Engineer: The target is a cyclic nucleotide-binding domain-containing protein from Bacteroidota: MIDNIQYDLLIGQLDWYGYVSPGLRKVLRPLLKLVEYQSTQIIKNAGEAEKYIWFILDGYIRFVRPARGEYPARTVRFSFPGAITSEGNPFGQYQNRSDIEVLKGSLLVQVEIAAILKLSARFMELKKIADGIEDNTHTWGLIEYHCRKAKGKKAFYEEYRSDHPDLFKAYPHEQILDYLLIYDNSYL

The starting minibinder, our first parent sequence, has 66 residues: MSEKEEFVEFMNALKNGKFLFKPPHGPTNYDVSDEEIEKIYESLKEEDPSILERIFKIGDRHILRD

Backbone model:
């Protein structure tokens, strides 16, 4: 069962995106499941409908577009502690383009999308929070992409490595290079 | 304040760690020059002209203003 500190961390992250009413704060907690992953594994396959939303208490999630025809598999996103998973929106459309891979030893909070949709009849702020998560995820992704374009691959790589030392310890280097669109063997 | 000036203010706030909370996504500080900020502005606007409204909404809500 999620403890008070873990729950307060989740609520703090929801507050980033919108107001969490006292009523919602009371009723959301029992719907949450704490899950620790003992191995690196895919928790949602590309093409499958999402059933769950995840909040990362510790560890990492990697989003992978699987190989398609002659195009190799591509790492398209990393999610860090404090992130709420958002390849789509429970109140909108899901792209379902990615495998969602959780790293061994990660501790996630899990909630069913169906439960969120059911609560939304009573707690209208859930749609606003979900829309905010989707909008912010897209916006930060674009900022990062255009920062990378403006600085160039080498400079951005050095800054990214400096900003995310734990990510570079956690993943094989080639997966991070793939995310950064670096296929030059000199970085290996 | 012009749209470009507002974007420059946003990027400088990000660079200098002036957000009330660490953004849940992305790096904490982008170390970008004034010239790079202008390049980012132009390329963001070209890709998605509506993105700047979203960026300014984030800034209005989350940037620490003393």
């Amino acid at each position: 069962m999620i403890d008070n500190i873990q729950y307060d961390l989740l609520i703090g992250q929801l507050d980033w995106y919108g107001y969490v009413s006292p009523g919602l704060r009371k009723v959301l907690r029992p719907l949450l499941k704490l899950v620790e992953y003992q191995s690196t594994q895919i928790i949602k396959n590309a093409g499958e409908a999402e059933k769950y939303i995840w909040f990362i208490l510790d560890g990492y999630i990697r989003f992978v577009r699987p190989a398609r025809g002659e195009y190799p598999a591509r790492t398209v996103r990393f999610s860090f502690p404090g992130a709420i998973t958002s390849e789509g929106n429970p109140f909108g459309q899901y792209q379902n383009r990615s495998d969602i891979e959780v790293l061994k030893g990660s501790l996630l909070v899990q909630v069913e999308i169906a439960a969120i949709l059911k609560l939304s009849a009573r707690f209208m702020e859930l749609k606003k929070i979900a829309d905010g998560i989707e909008d912010n995820t897209h916006t930060w992704g674009l900022i990062e992409y255009h920062c990378r374009k403006a600085k160039g691959k080498k400079a951005f790589y050095e800054e990214y490595r400096s900003d995310h030392p734990d990510l570079f310890k956690a993943y094989p280097h080639e997966q991070i290079l793939d995310y950064l669109l670096i296929y030059d063997n000199s970085y290996l | 304040m012009s749209e470009k000036e507002e974007f420059v203010e946003f990027m400088n706030a990000l660079k200098n760690g002036k957000f009330l909370f660490k953004p849940p996504h992305g790096p904490t500080n982008y170390d970008v020059s004034d010239e790079e900020i202008e390049k980012i502005y132009e390329s963001l606007k070209e890709e998605d002209p509506s993105i700047l409204e979203r960026i300014f909404k984030i800034g209005d809500r989350h940037i620490l203003r003393d």

Where do they meet?

Analyst: On a mostly helical surface. The binder's first helix and long loop reach target W16 and W140, while its second and third helices lie along the target's stretch from D135 to K151. All structures here are models, and the binding effects are predicted from them, not measured.

Engineer: Say we put L44R into the binder. Gain, loss, or no real change?

Analyst: A large predicted loss. Binder L44, in helix 2, rests against target L142 and H146, while the arginine variant has no reliable binding pose. A long, charged side chain probably fits poorly in this nonpolar contact.

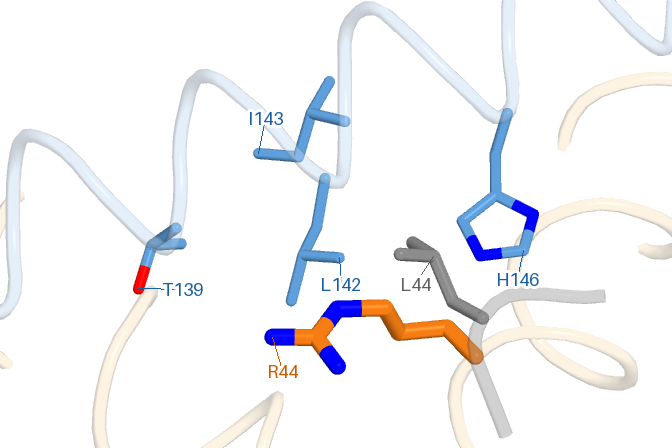
L44R near target T139, L142, I143 and H146, with the old side chain gray, the new one orange and target residues blue. In every panel, a dashed line is a polar contact in that particular model; the text follows the consensus of the predictions, so the two can differ.

Engineer: Rate F21K: helps, hurts, or neutral?

Analyst: It helps, in the prediction. Phenylalanine at this loop position lies against target W16. Lysine keeps that contact and adds a salt bridge to target D15, plausibly because it combines a hydrocarbon stem with a charged tip. F21K joins the parent sequence.

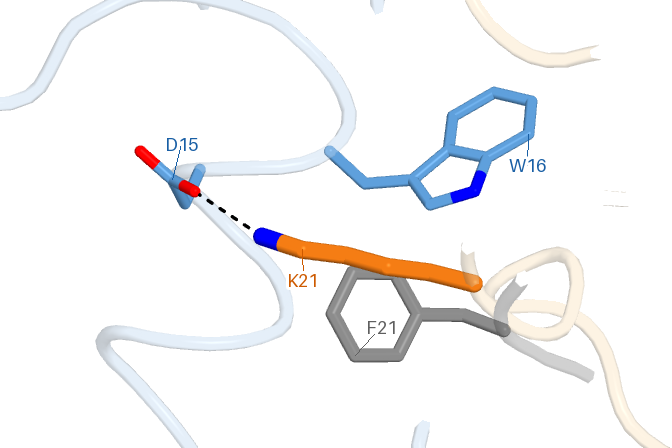
F21K beside target D15 and W16.

Engineer: Would one anticipate D48N binding less well than the parent sequence?

Analyst: No, comparable binding is anticipated. The loop aspartate only grazes target H138 and L142, whereas asparagine packs against L142 and hydrogen-bonds to target H146. Packing lost at binder F19 and E36 may offset that. The parent sequence stays.

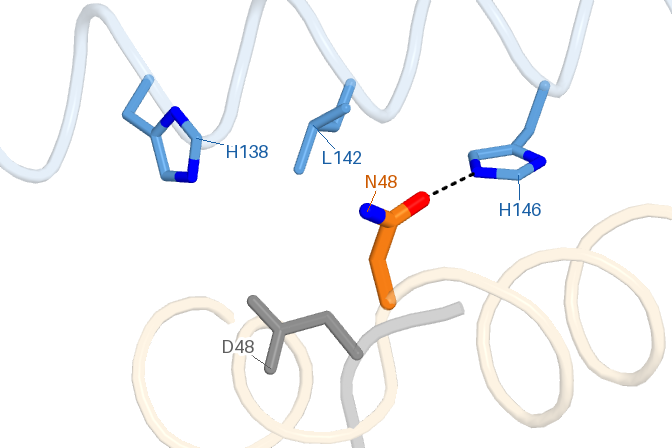
D48N with target H138, L142 and H146.

Engineer: Would F10M+E36L+L44I+H62F be expected to raise or lower binding?

Analyst: Lower it sharply, most likely. In helix 1, binder M10 loses phenylalanine's hold on target W140 and I143. L36 cannot form the salt bridge to target K151, I44 leaves target L142, and F62 drops histidine's hydrogen bond to the target W16 backbone. Any of these could contribute.

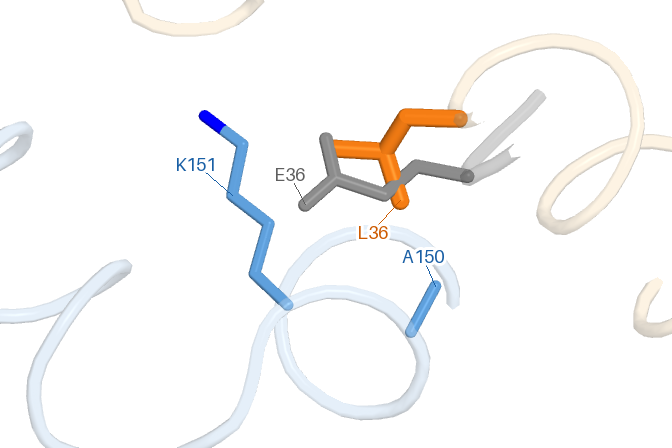
E36L next to target A150 and K151.

Engineer: Is T28L+I55L harmful or helpful to the complex?

Analyst: Very harmful, as modelled. Binder L28 presses on target D163 and H164, which the loop threonine only brushes. In helix 3, L55 keeps isoleucine's partners, target T139 and I143. Binder F10, F19 and E36 lose some packing, but the contacts do not clearly explain so large a drop.

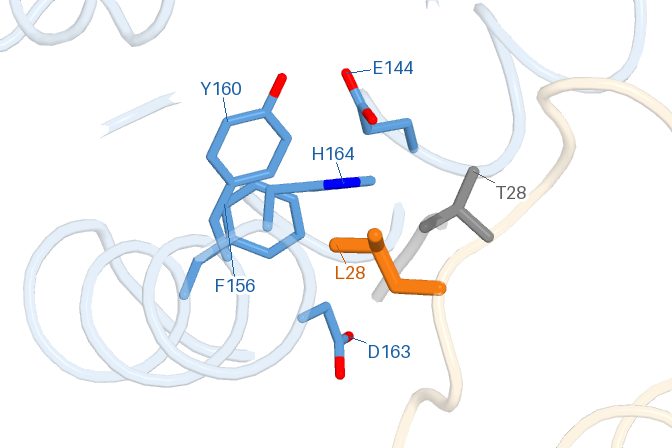
T28L among target E144, F156, Y160, D163 and H164.

Engineer: Would you expect P27T+I40T to destabilise the complex?

Analyst: No, predicted stability stays about the same. Binder T27 meets target W140, where proline has no lasting contact. In helix 2, the smaller T40 keeps target H146 and C147 but gives up A150. Neither substitution is carried forward from here.

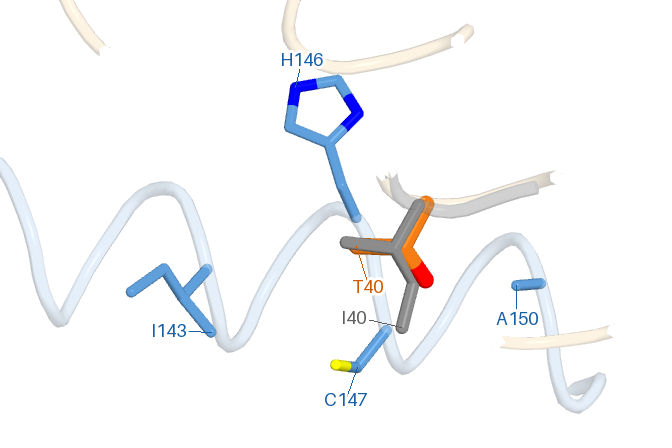
I40T facing target I143, H146, C147 and A150.

Engineer: Suppose we introduce I40T+I51L. Gain, loss, or no real change?

Analyst: A large loss is predicted. Binder T40 again lets go of target A150. L51, in helix 3, still touches target T139 and L142, but binder L44 loses L142 and E47 loses its hydrogen bond to target H146. Since I40T is tolerated alongside P27T, suspicion falls on leucine's different branching, though I51L is not isolated.

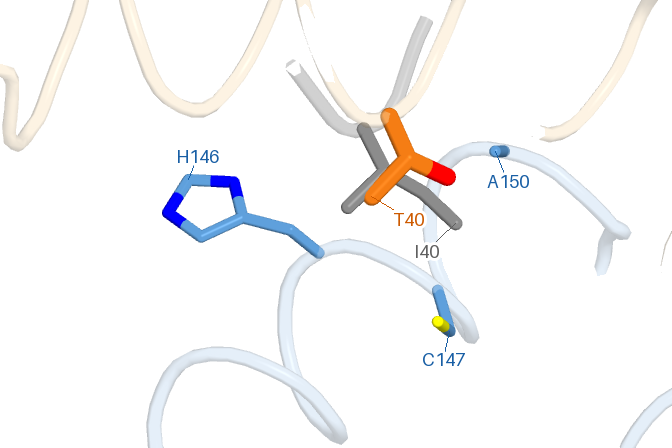
I40T with target H146, C147 and A150.

Engineer: How does F19E+G26P+S43Y+I58L rate?

Analyst: It is predicted to hurt badly, and no dependable pose emerges. In the parent sequence, binder F19 contacts target W16 and W140, G26 skims H164, S43 hydrogen-bonds to H146, and I58 sits against N136, T139 and W140. Replacing an aromatic ring with a charge, stiffening the loop or crowding H146 might each be costly.

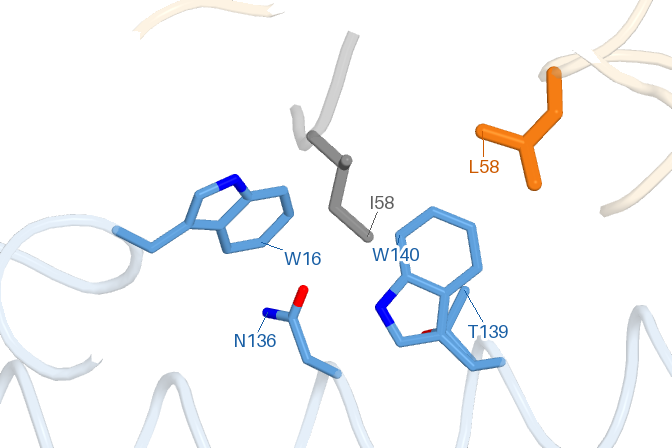
I58L, overlaid on the earlier design's pose, with target W16, N136, T139 and W140.

Engineer: Should we anticipate weaker binding from L14I+E36Q+E47Q+R54A?

Analyst: Yes, weaker binding is anticipated. Binder I14 retains target W140, Q47 retains the hydrogen bond to H146, and position 54 has little contact before or after. Neutral Q36 loses the salt bridge and most packing with target K151, and binder S43 loses its bond to H146. Those are plausible causes.

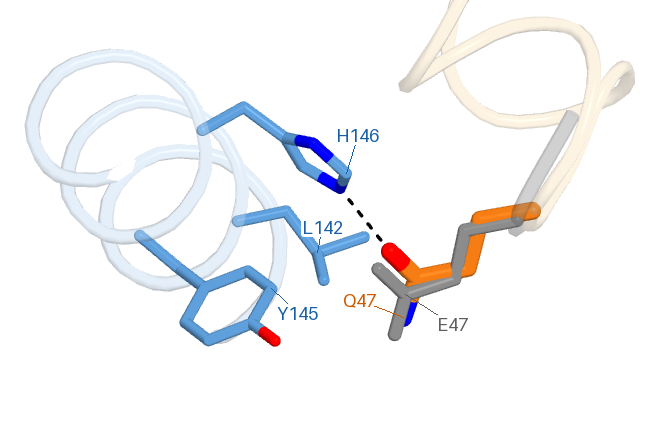
E47Q near target L142, Y145 and H146.

Engineer: Relative to the parent sequence, would K22R+V32L+K39F+R61Q raise or lower binding?

Analyst: Lower it, by the prediction. Binder R22 stays marginal at target W16, L32 keeps K151, and F39 adds K149 to its A150 contact. But Q61, in helix 3, loses arginine's hydrogen bonds to the target backbone at D15 and W16. Binder E36 and S43 also lose contacts, so the cause is unresolved.

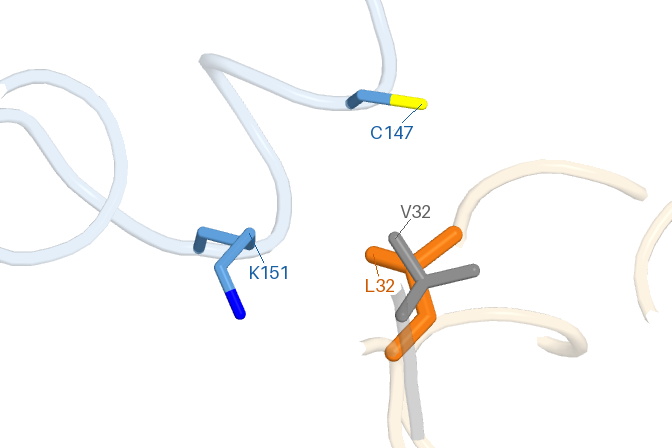
V32L beside target C147 and K151.

Engineer: Is N29L+E36L+I40V+H62L helpful or harmful?

Analyst: Harmful, in the models. Binder L29, like asparagine, hardly engages the target, and the shorter V40 loses target A150. L36 and L62 keep their packing but forfeit the salt bridge to target K151 and the hydrogen bond to W16, respectively. Nonpolar contact may not repay those losses.

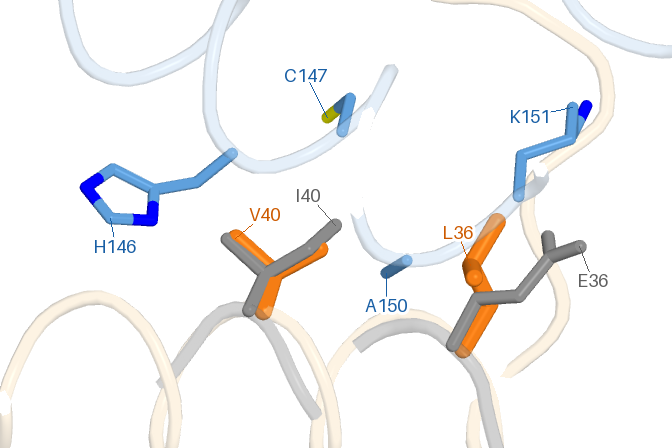
I40V and E36L with target H146, C147, A150 and K151.

Engineer: Would H25G+I40T+L44I+R61K destabilise the complex?

Analyst: No, computed stability is about level. Binder G25 sheds only faint contacts, T40 loses target A150, I44 loses L142, and K61 gives up the backbone bonds to D15 and W16. Binder E47 and D48 may compensate through new contacts with target K149, L142 and H146. So isoleucine at 44 and lysine at 61 can be tolerated. The parent sequence stands.

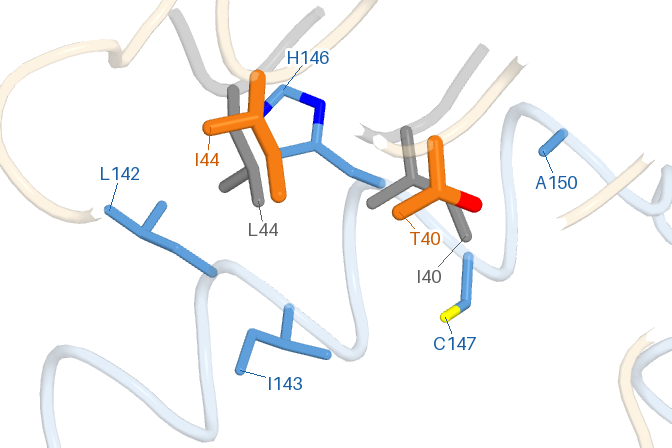
I40T and L44I along target L142, I143, H146, C147 and A150.

Engineer: Say we make G26A+E36M+I51V+I58V. Gain, loss, or no real change?

Analyst: A large predicted loss. Binder A26 gains target W140, but M36 lacks the K151 salt bridge, V51 loses T139, and V58 trades N136 for D135. Shortening two isoleucines may loosen helix 3, although no single substitution can be blamed.

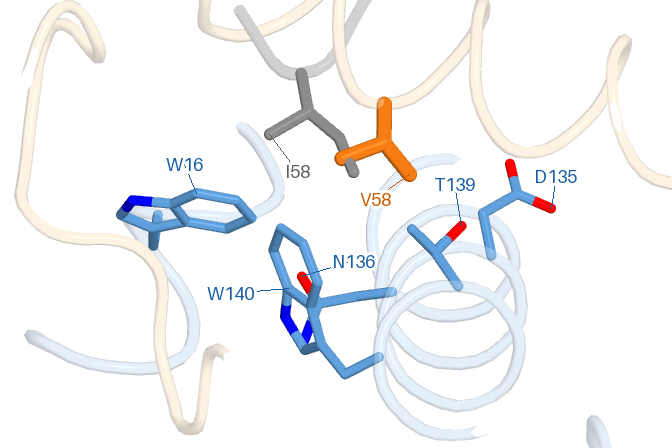
I58V among target W16, D135, N136, T139 and W140.

Engineer: Rate P27T+N29S+K39A+I40T: helps, hurts, or neutral?

Analyst: It is predicted to help. Binder S29 hydrogen-bonds to target E159 and, through its backbone, to D163, both barely reached by asparagine. Binder G26 gains a backbone bond to target H164, which T27 grazes, while A39 and T40 ease off A150. P27T+I40T alone is neutral, which points to N29S or K39A in this setting, perhaps through better loop anchoring. All four enter the parent sequence.

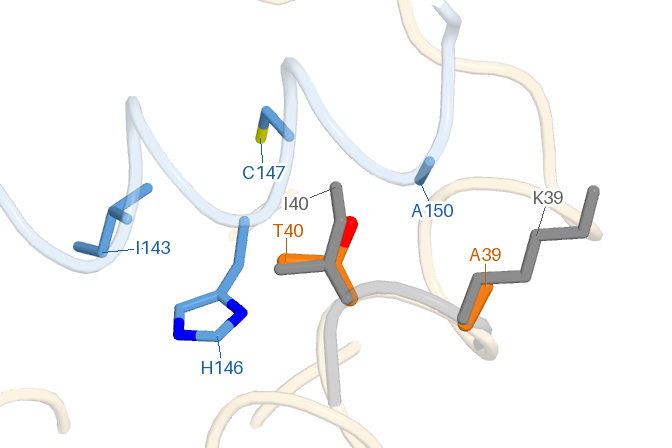
I40T and K39A near target I143, H146, C147 and A150.

Engineer: Would one anticipate G26M+Y30W binding less well?

Analyst: No, better binding is anticipated. Binder M26 exchanges glycine's bond to target H164 for packing on W140 and E144. W30 keeps tyrosine's contacts with target W140, I143 and C147 and adds E144, though its backbone bond to E159 goes. Binder P24 and H25 gain hydrogen bonds, while K21 loses its salt bridge. The larger side chains probably cover this surface better, and the pair is carried forward.

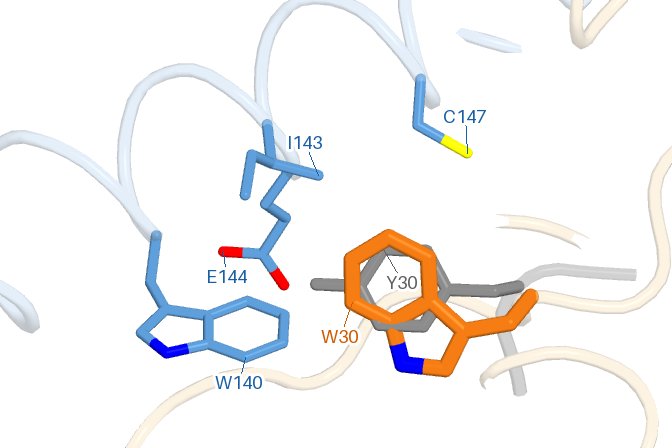
Y30W with target W140, I143, E144 and C147, the old binder overlaid on the new pose.

Engineer: Would D48R+R61H be expected to raise or lower binding?

Analyst: Lower it greatly, most likely, with no trustworthy pose predicted. In this parent sequence, binder D48 only brushes target H138, while R61 forms a salt bridge with D135. Shorter, mostly neutral histidine would struggle to replace that, but the charge reversal at 48 could also matter.

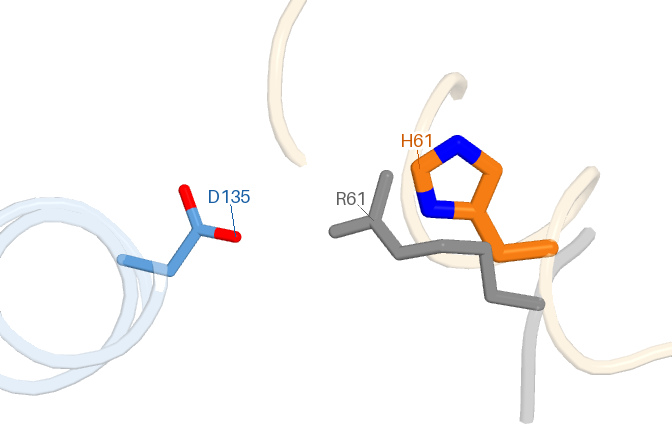
R61H and target D135, with the variant overlaid on the earlier design's pose.

Engineer: Which design comes out best overall?

Analyst: The one carrying F21K+G26M+P27T+N29S+Y30W+K39A+I40T. It has a confidently modelled interface and is predicted to bind far better than the start: MSEKEEFVEFMNALKNGKFLKKPPHMTTSWDVSDEEIEATYESLKEEDPSILERIFKIGDRHILRD

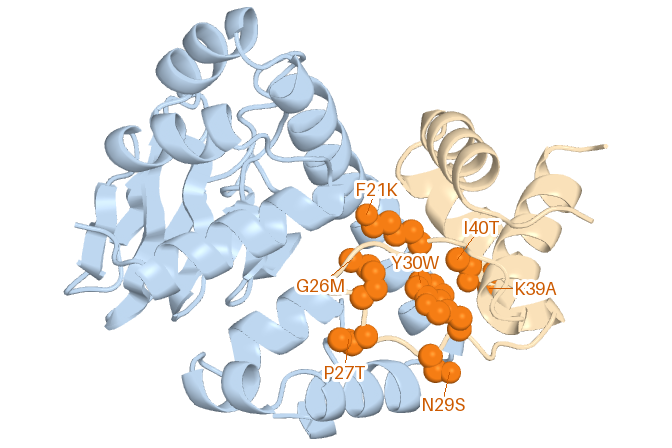
The whole final complex, with the target pale blue, the binder pale orange and side chains that differ from the start as orange spheres.

Engineer: So what does this target want from a binder?

Analyst: The predictions favor nonpolar cover over target W140, L142 and I143, supplied by binder F10, L14, F19, M26, W30 and L44 and the isoleucines at 51, 55 and 58. Around that core they favor polar partners: small hydroxyl-bearing residues at binder 27 to 29, whose side chains and backbone bond to target E144, R148, K151, E159 and D163, and binder S43 and E47 against target H146. Lysine suits binder position 21 beside target W16, and binder R54 and R61 complement target D135.

The clearest thing to avoid is arginine at binder 44. Variants that reshape the helix 3 isoleucines or replace binder E36 or H62 also fare poorly in the predictions, though always with other substitutions present, so those cautions are less certain.